# Designing a minibinder for a Flavobacterium DUF2528 protein

Our target is a DUF2528 family protein from Flavobacterium.

Target sequence: MAIKKYTVEVTRVDEYQIEIDDAIYTDDVIEQWSESFYETEEDTRQEDFVKHLAKAMTSGGIKEGLEGFGYVKQKHDNMEAGNLLTQYTSQSKKVTEEEYSPGLFVNIINHDNDYDTEIFTNEK

Starting binder: PSLLEQFISMLKKPEDGLKLIELARRSLASNDEKEKEEILKEIEKVTEGYDEEAKKIVAKVMFLLFPPFEGAGYYFVRKLEEELAKQ

Computed backbone of the complex, before any changes:
Amino acid sequence: MAIKKYTVEVTRVDEYQIEIDDAIYTDDVIEQWSESFYETEEDTRQEDFVKHLAKAMTSGGIKEGLEGFGYVKQKHDNMEAGNLLTQYTSQSKKVTEEEYSPGLFVNIINHDNDYDTEIFTNEK
Amino acid sequence: PSLLEQFISMLKKPEDGLKLIELARRSLASNDEKEKEEILKEIEKVTEGYDEEAKKIVAKVMFLLFPPFEGAGYYFVRKLEEELAKQ
């Protein structure tokens, strides 16, 4: 019996189109958000904000709300089968219109559906 | 840690988190200054003894009660309710 060791890297590529109302999400609003959640840089506030949203969807999933973003509406005219933002809370209650974050919309192009692997034979 | 984890860890009693949020929402909805003063006294009672770090965490959570982050606030409350239910 011999133990073999492999290092395997898995790369996942998710893709989202994000619509944001910049009259709602001004630089000042995003800066204040950053004090509670994640860093955004002075010159790229909105870009950084939407990057954080995309990262949150990849890491936290699209079947529940997201800390710092809440419940985000999907634009239904670009919906792919199986790629749904949640219409229900983790307690299986329907999300009300009032609970959705205003001025944020996501079209999910790819989520949890595009993987590649790479294997390395060196153990260290 | 997440803001939710920080908020939960600083509470004297598990149920105080939802109480603080409810009090703050009542205050924001009120047009009666006497009612707002009474609510503030209740908040002060719940947060008695909190150090400066705990007060900052409360302020960050209260930030979610204001536009446009009310949606994130609703989500935060639902997650807090889930944690309380595990008691």
């Amino acid at each position: 019996m011999a133990i073999k060791k492999y290092t395997v890297e898995v790369t996942r590529v998710d893709e989202y189109q994000i619509e944001i109302d910049d009259a709602i999400y001004t630089d000042d609003v995003i800066e204040q958000w950053s004090e509670s959640f994640y860093e955004t840089e002075e010159d790229t506030r909105q870009e950084d904000f939407v990057k954080h949203l995309a990262k949150a969807m990849t890491s936290g999933g699209i079947k529940e709300g997201l800390e710092g973003f809440g419940y985000v509406k999907q634009k239904h005219d670009n919906m792919e089968a199986g790629n749904l933002l949640t219409q229900y809370t983790s307690q299986s209650k329907k999300v009300t219109e009032e609970e959705y974050s205003p001025g944020l919309f996501v079209n999910i192009i790819n989520h949890d559906n595009d993987y590649d692997t790479e294997i390395f034979t060196n153990e260290k | 840690p997440s803001l939710l984890e920080q908020f939960i860890s600083m509470l004297k009693k598990p149920e105080d988190g939802l109480k603080l949020i409810e009090l703050a929402r009542r205050s924001l909805a009120s047009n009666d200054e006497k009612e707002k003063e009474e609510i503030l006294k209740e908040i002060e009672k719940v947060t008695e003894g909190y150090d400066e770090e705990a007060k900052k965490i409360v302020a960050k959570v209260m930030f979610l009660l204001f536009p446009p982050f009310e949606g994130a606030g609703y989500y935060f409350v639902r997650k807090l309710e889930e944690e309380l239910a595990k008691q």

Every structure and outcome here is computed, so what we say about binding is prediction rather than measurement.

## G to A at position 71, R to M at position 78

We begin in the binder's fifth helix, where G71 only grazes the target. Binder R78 forms a salt bridge with target E99 and rests on target Y71 and T89, but it also lies near the target's positive K93.

This mutant ranks higher and becomes the current lead. A71 now nestles against target E99, Y100 and S101, while M78 touches T89. Alanine may fill a small gap and steady the helix, and methionine may relieve charge repulsion, but we cannot divide the credit.

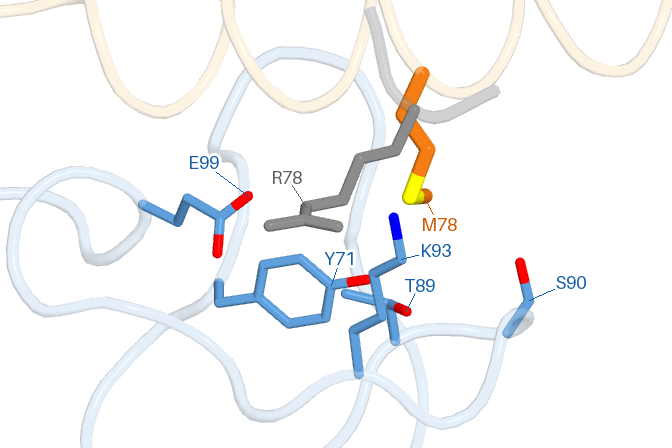
R to M at position 78 near target Y71, T89, K93 and E99, with the old side chain gray, the new one orange and target residues blue. The close-ups each come from a single predicted structure, whose polar contacts are dashed; only those that persist from model to model count as bonds in the text.

## E to K at position 44, T to E at position 47

Next come two changes in the binder's third helix, where neither residue has a lasting contact with the target.

The ranking is essentially unchanged, so we keep the current lead. The new residues don't engage the target either, which probably explains why the altered charges matter so little.

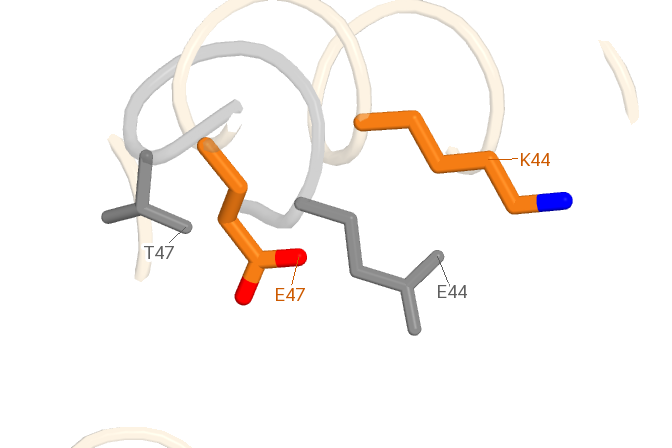
E to K at position 44 and T to E at position 47, with no target residue near enough to draw.

## A to P at position 71, Y to I at position 75

Binder A71 sits against target E99 through S101. Binder Y75 lies across the target loop, touching G65, L66, E67, G70 and Y71, and hydrogen-bonds to the backbone of G65.

The mutant ranks far lower. Proline keeps alanine's contacts and adds target P102, but isoleucine loses the hydrogen bond along with L66 and E67. Poorer coverage of the loop is a likely cost, and proline may also strain the helix.

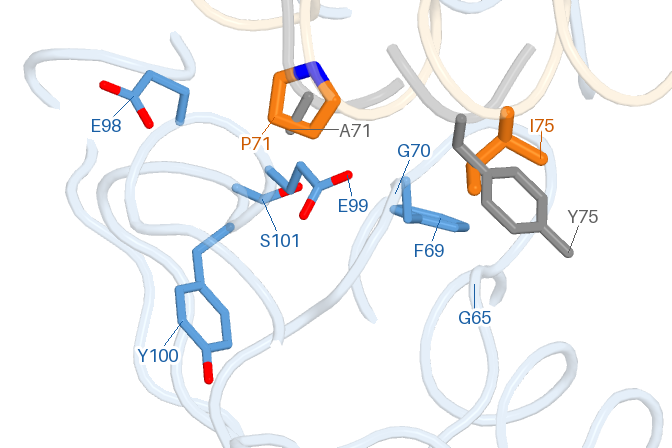
A to P at position 71 and Y to I at position 75, with target G65, G70 and E98 through S101.

## Y to L at position 75, M to R at position 78

Here leucine replaces the binder tyrosine that spans the G65 loop, and M78, which touches target T89, returns to arginine.

Again we rank far below the current lead. R78 regains its salt bridge to target E99 and hydrogen-bonds to target Y71. L75, however, loses the G65 hydrogen bond and its hold on target E67 and Y71. Arginine's polar contacts apparently cannot make up for that.

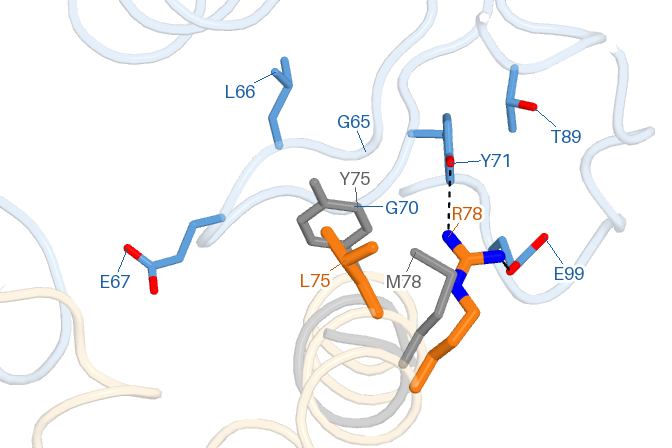
Y to L at position 75 and M to R at position 78, with target G65, L66, E67, Y71, T89 and E99.

## A to P at position 71, Y to L at position 75

Now we pair proline with leucine, replacing the alanine beside target E99 through S101 and the tyrosine on the G65 loop.

This one ranks lower. P71 again reaches target P102, and L75 touches G65, L66 and G70 without a hydrogen bond. The drop is smaller than with proline and isoleucine, perhaps because leucine suits a helix better and keeps contact with L66.

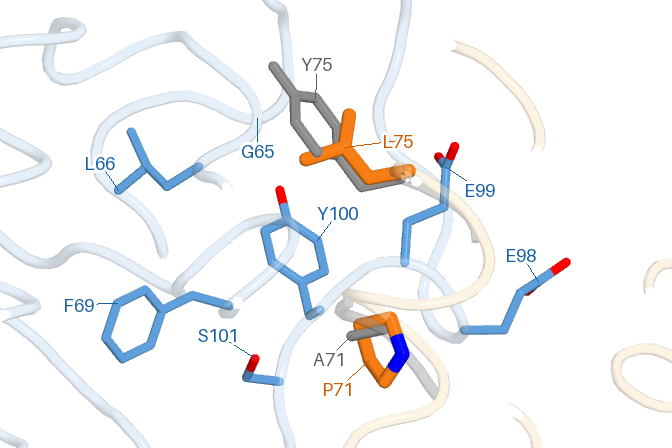
A to P at position 71 and Y to L at position 75, with target G65, L66 and E98 through S101.

## F to I at position 63, P to V at position 68

Let's move to another part of the interface. F63, in the binder's fourth helix, leans on target Q32 and W33. P68, in the following loop, meets target I24 and V29.

The result ranks far lower, and the binder can no longer be placed reliably on the target. We have no new contacts to read, but losing a flat aromatic face or a loop-stiffening proline could each be costly.

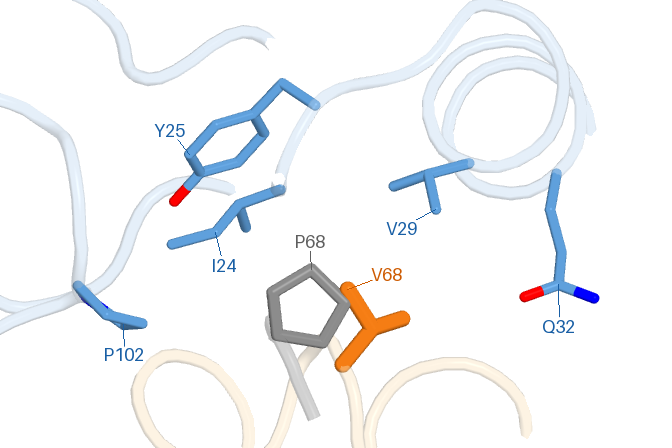
P to V at position 68, with target I24, Y25, V29 and Q32.

## L to I at position 64, E to D at position 70

Binder L64 rests against target F37, and binder E70 just brushes target E98. Both replacements are close chemical relatives.

The mutant ranks far below the current lead, with no trustworthy binding arrangement. The old contacts don't explain so large a fall, though isoleucine and aspartate are both poorer helix formers than the residues they replace.

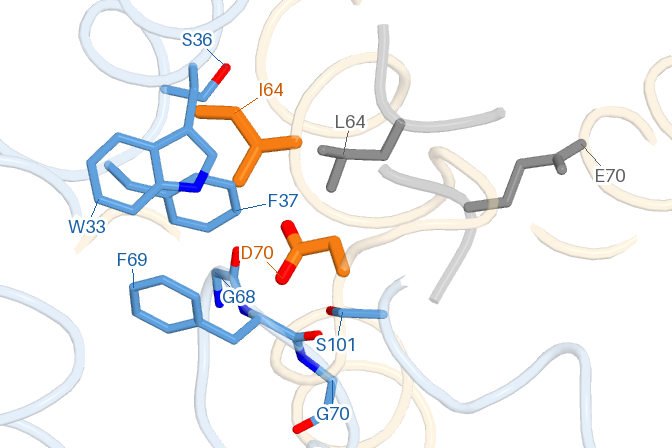
L to I at position 64 and E to D at position 70, laid onto the current lead's pose, with target W33, F37, G70 and S101.

## K to S at position 60, F to W at position 69

Binder K60 lies along target E35 and S36, with backbone-mediated hydrogen bonds to both. Binder F69 reaches from its loop into a hydrophobic patch formed by target Y25, V29, W33 and F49.

This pair ranks higher, and we carry both changes forward in the current lead. W69 meets the same partners, plausibly filling the patch more fully. S60 gives up E35 but keeps the backbone hydrogen bond to S36, and binder F63 now also reaches S36 and F37. Either change, or both, could supply the gain.

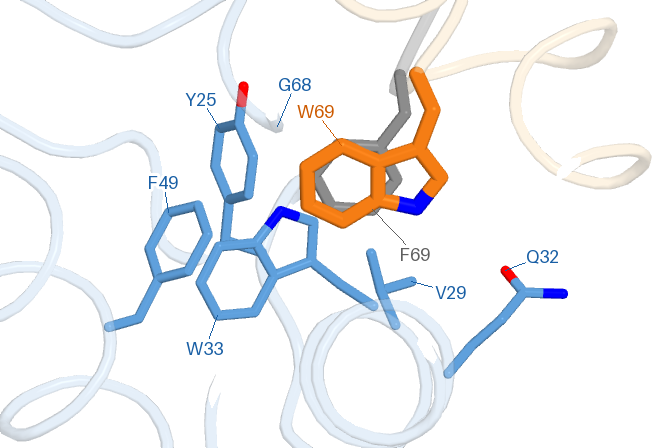
F to W at position 69, with target Y25, V29, W33 and F49.

## S to Q at position 60, Y to N at position 74

Binder S60 has that backbone hydrogen bond to target S36, while Y74, in the fifth helix, leans on target E98.

We land far lower in the ranking. Q60 hydrogen-bonds to the S36 backbone and touches target F37, but N74 has no stable partner. Binder A71 and A72 also lose contacts, which suggests that the fifth helix sits less snugly.

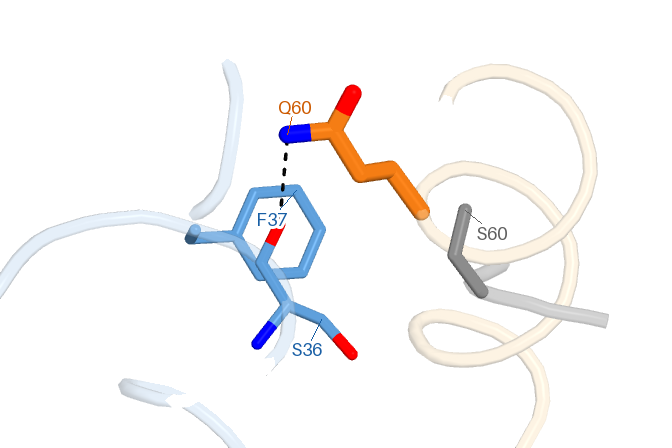
S to Q at position 60, with target S36 and F37.

## F to L at position 63, P to S at position 68

By now binder F63 covers target Q32, W33, S36 and F37, and P68 still meets I24 and V29.

This mutant ranks far lower, and its position on the target is uncertain. Leucine offers less surface, and serine is polar and more flexible. As before, both positions change together, so we can't tell which matters more.

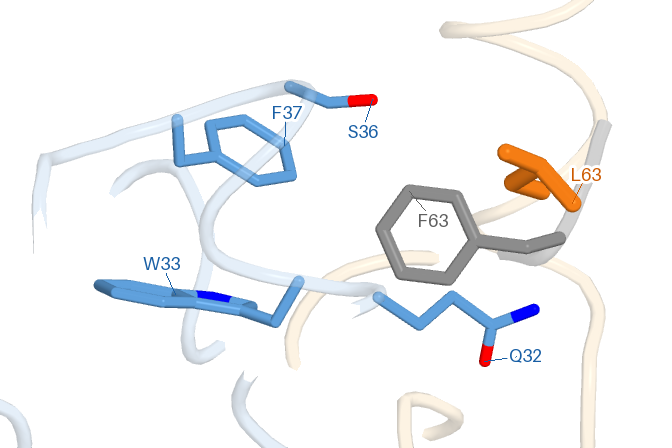
F to L at position 63, laid onto the current lead's pose, with target Q32, W33, S36 and F37.

## Y to L at position 75, M to R at position 78, with S60 and W69

We revisit this pair in the current lead. Binder Y75 still spans the G65 loop, while M78 now only skims target Y71 and K93.

The ranking is far lower here too. R78 restores the salt bridge to target E99, but L75 drops the G65 hydrogen bond and the contacts with target E67 and Y71. That repeated loss is the likely cause.

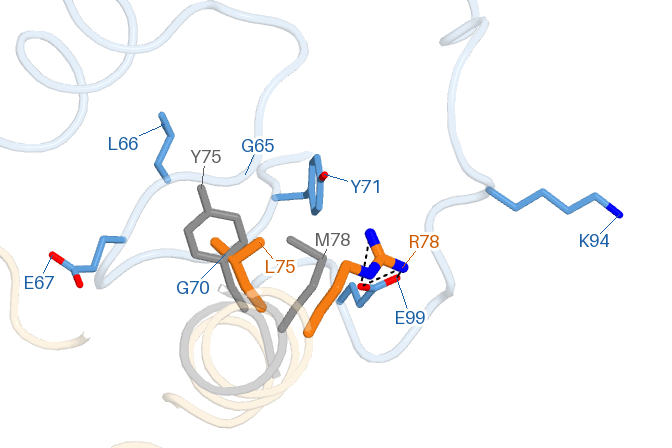
Y to L at position 75 and M to R at position 78, with target G65, L66, E67, Y71 and E99.

## S to H at position 60, Y to K at position 75

These changes replace the binder serine bonded to target S36 and the tyrosine covering the G65 loop.

The mutant ranks far lower and yields no dependable model of the complex. Lysine might seem suited to the acidic residues near that loop, but it lacks a broad ring to lay across it. Histidine may also fit poorly beside S36.

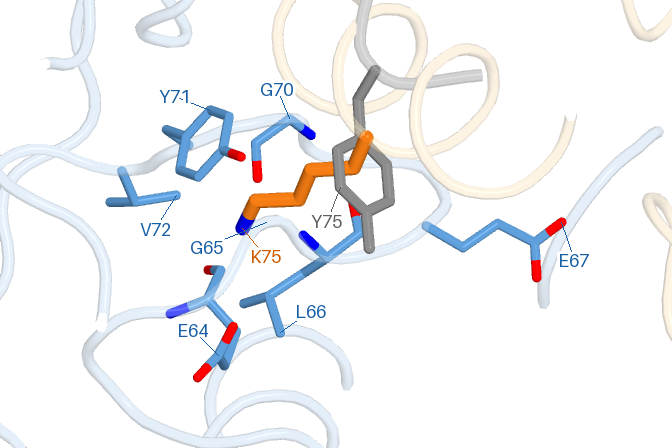
Y to K at position 75, laid onto the current lead's pose, with target E64 through E67, G70 and Y71.

## L to F at position 4, Y to A at position 75

L4, in the binder's first helix, makes a backbone hydrogen bond to target E67. Binder Y75 touches that same residue as it crosses the loop.

Together these rank far lower, with no convincing placement of the binder. Alanine removes the whole ring, probably leaving the loop uncovered. The separate effect of F4 remains unknown.

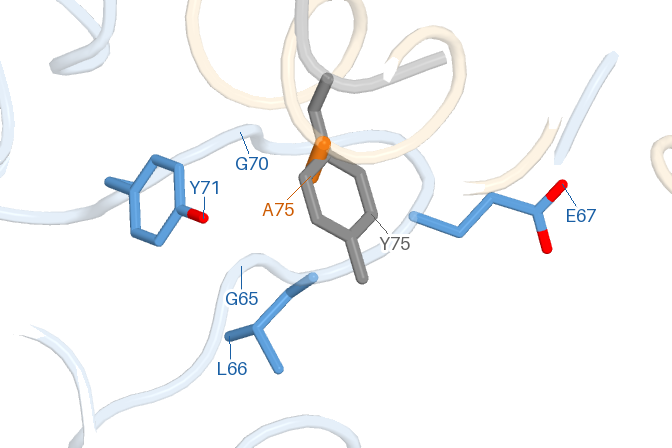
Y to A at position 75, laid onto the current lead's pose, with target G65, L66, E67, G70 and Y71.

## W to F at position 69, Y to R at position 74

Binder W69 occupies the patch of target Y25, V29, W33 and F49, and Y74 rests on target E98.

This combination ranks lower. F69 keeps the same partners with a smaller ring, and R74 hydrogen-bonds to the backbone of E98 without forming a salt bridge. Reduced packing at either site could explain the drop.

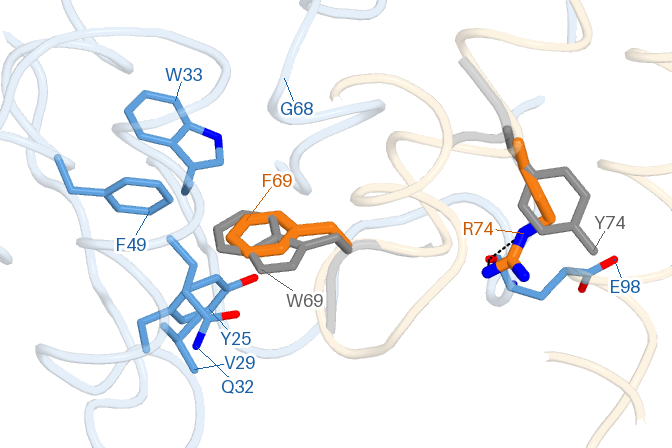
W to F at position 69 and Y to R at position 74, with target Y25, V29, W33, F49 and E98.

## L to I at position 3, Y to W at position 75

Binder L3 touches target S36 and F37, and Y75 holds the loop through packing and its hydrogen bond to G65.

The mutant ranks about level with the current lead, which we retain. I3 keeps only F37, while W75 preserves all of tyrosine's contacts, hydrogen bond included. The loop seems to accept either large ring bearing a hydrogen-bond donor.

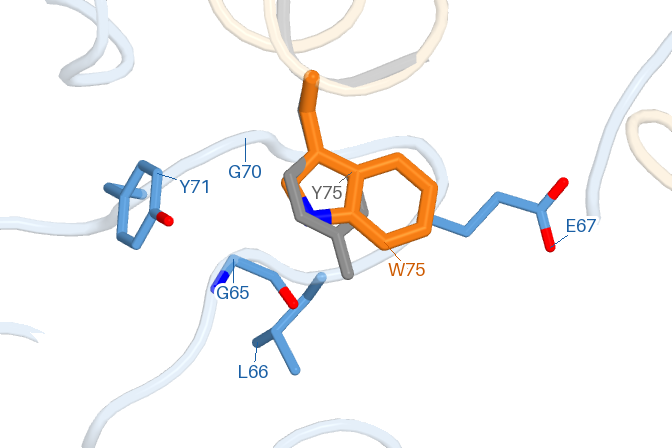
Y to W at position 75, with target G65, L66, E67, G70 and Y71.

## S to H at position 60, A to E at position 72

Binder S60 bonds to target S36, and A72, in the fifth helix, sits against target G68 and F69.

This ranks far lower, and the predicted docking becomes unreliable. Glutamate probably brings too much bulk and charge to a close contact, although histidine, present in an earlier low-ranking mutant, may contribute.

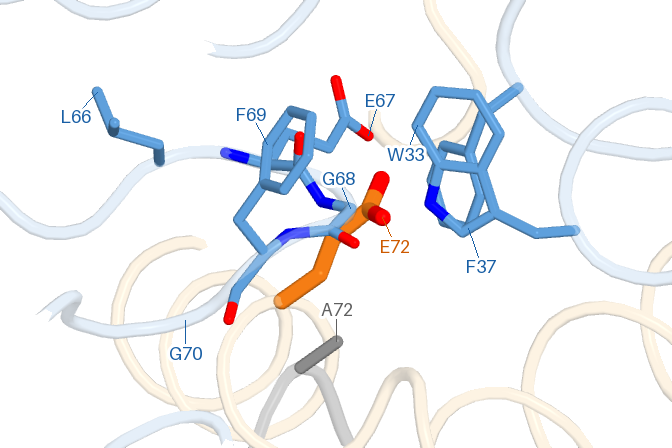
A to E at position 72, laid onto the current lead's pose, with target E67, G68, F69 and G70.

## What this target wants from a binder

Our best design carries K to S at position 60, F to W at position 69, G to A at position 71 and R to M at position 78. It ranks far higher than the start, and its predicted interface is confident.

Final binder: PSLLEQFISMLKKPEDGLKLIELARRSLASNDEKEKEEILKEIEKVTEGYDEEAKKIVASVMFLLFPPWEAAGYYFVMKLEEELAKQ

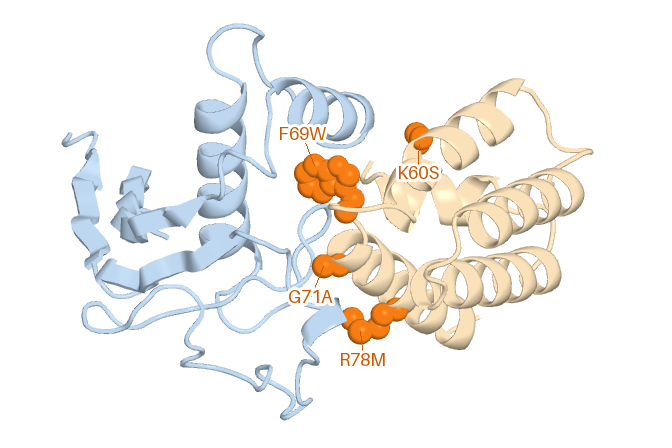
The final complex, with the target pale blue, the binder pale orange and side chains that differ from the start as orange spheres.

The predictions favor aromatic rings on two target surfaces. On the first, binder W69 fills the patch of Y25, V29, W33 and F49, supported by binder F63, L64 and P68 and accompanied by a small serine at 60. On the second, tyrosine or tryptophan at binder position 75 covers the loop and donates a hydrogen bond to the backbone of target G65. Around it, they favor alanines at binder positions 71 and 72, and tyrosine at 74 against target E98. Methionine serves at 78, where a salt bridge appears unnecessary.

They disfavor aliphatic residues or lysine at 75, and mutants that disturb 63 and 68 or 64 and 70. Proline at 71, glutamate at 72, histidine or glutamine at 60, and asparagine or arginine at 74 also call for caution. Because every change comes with a partner, these preferences for individual positions remain inferences.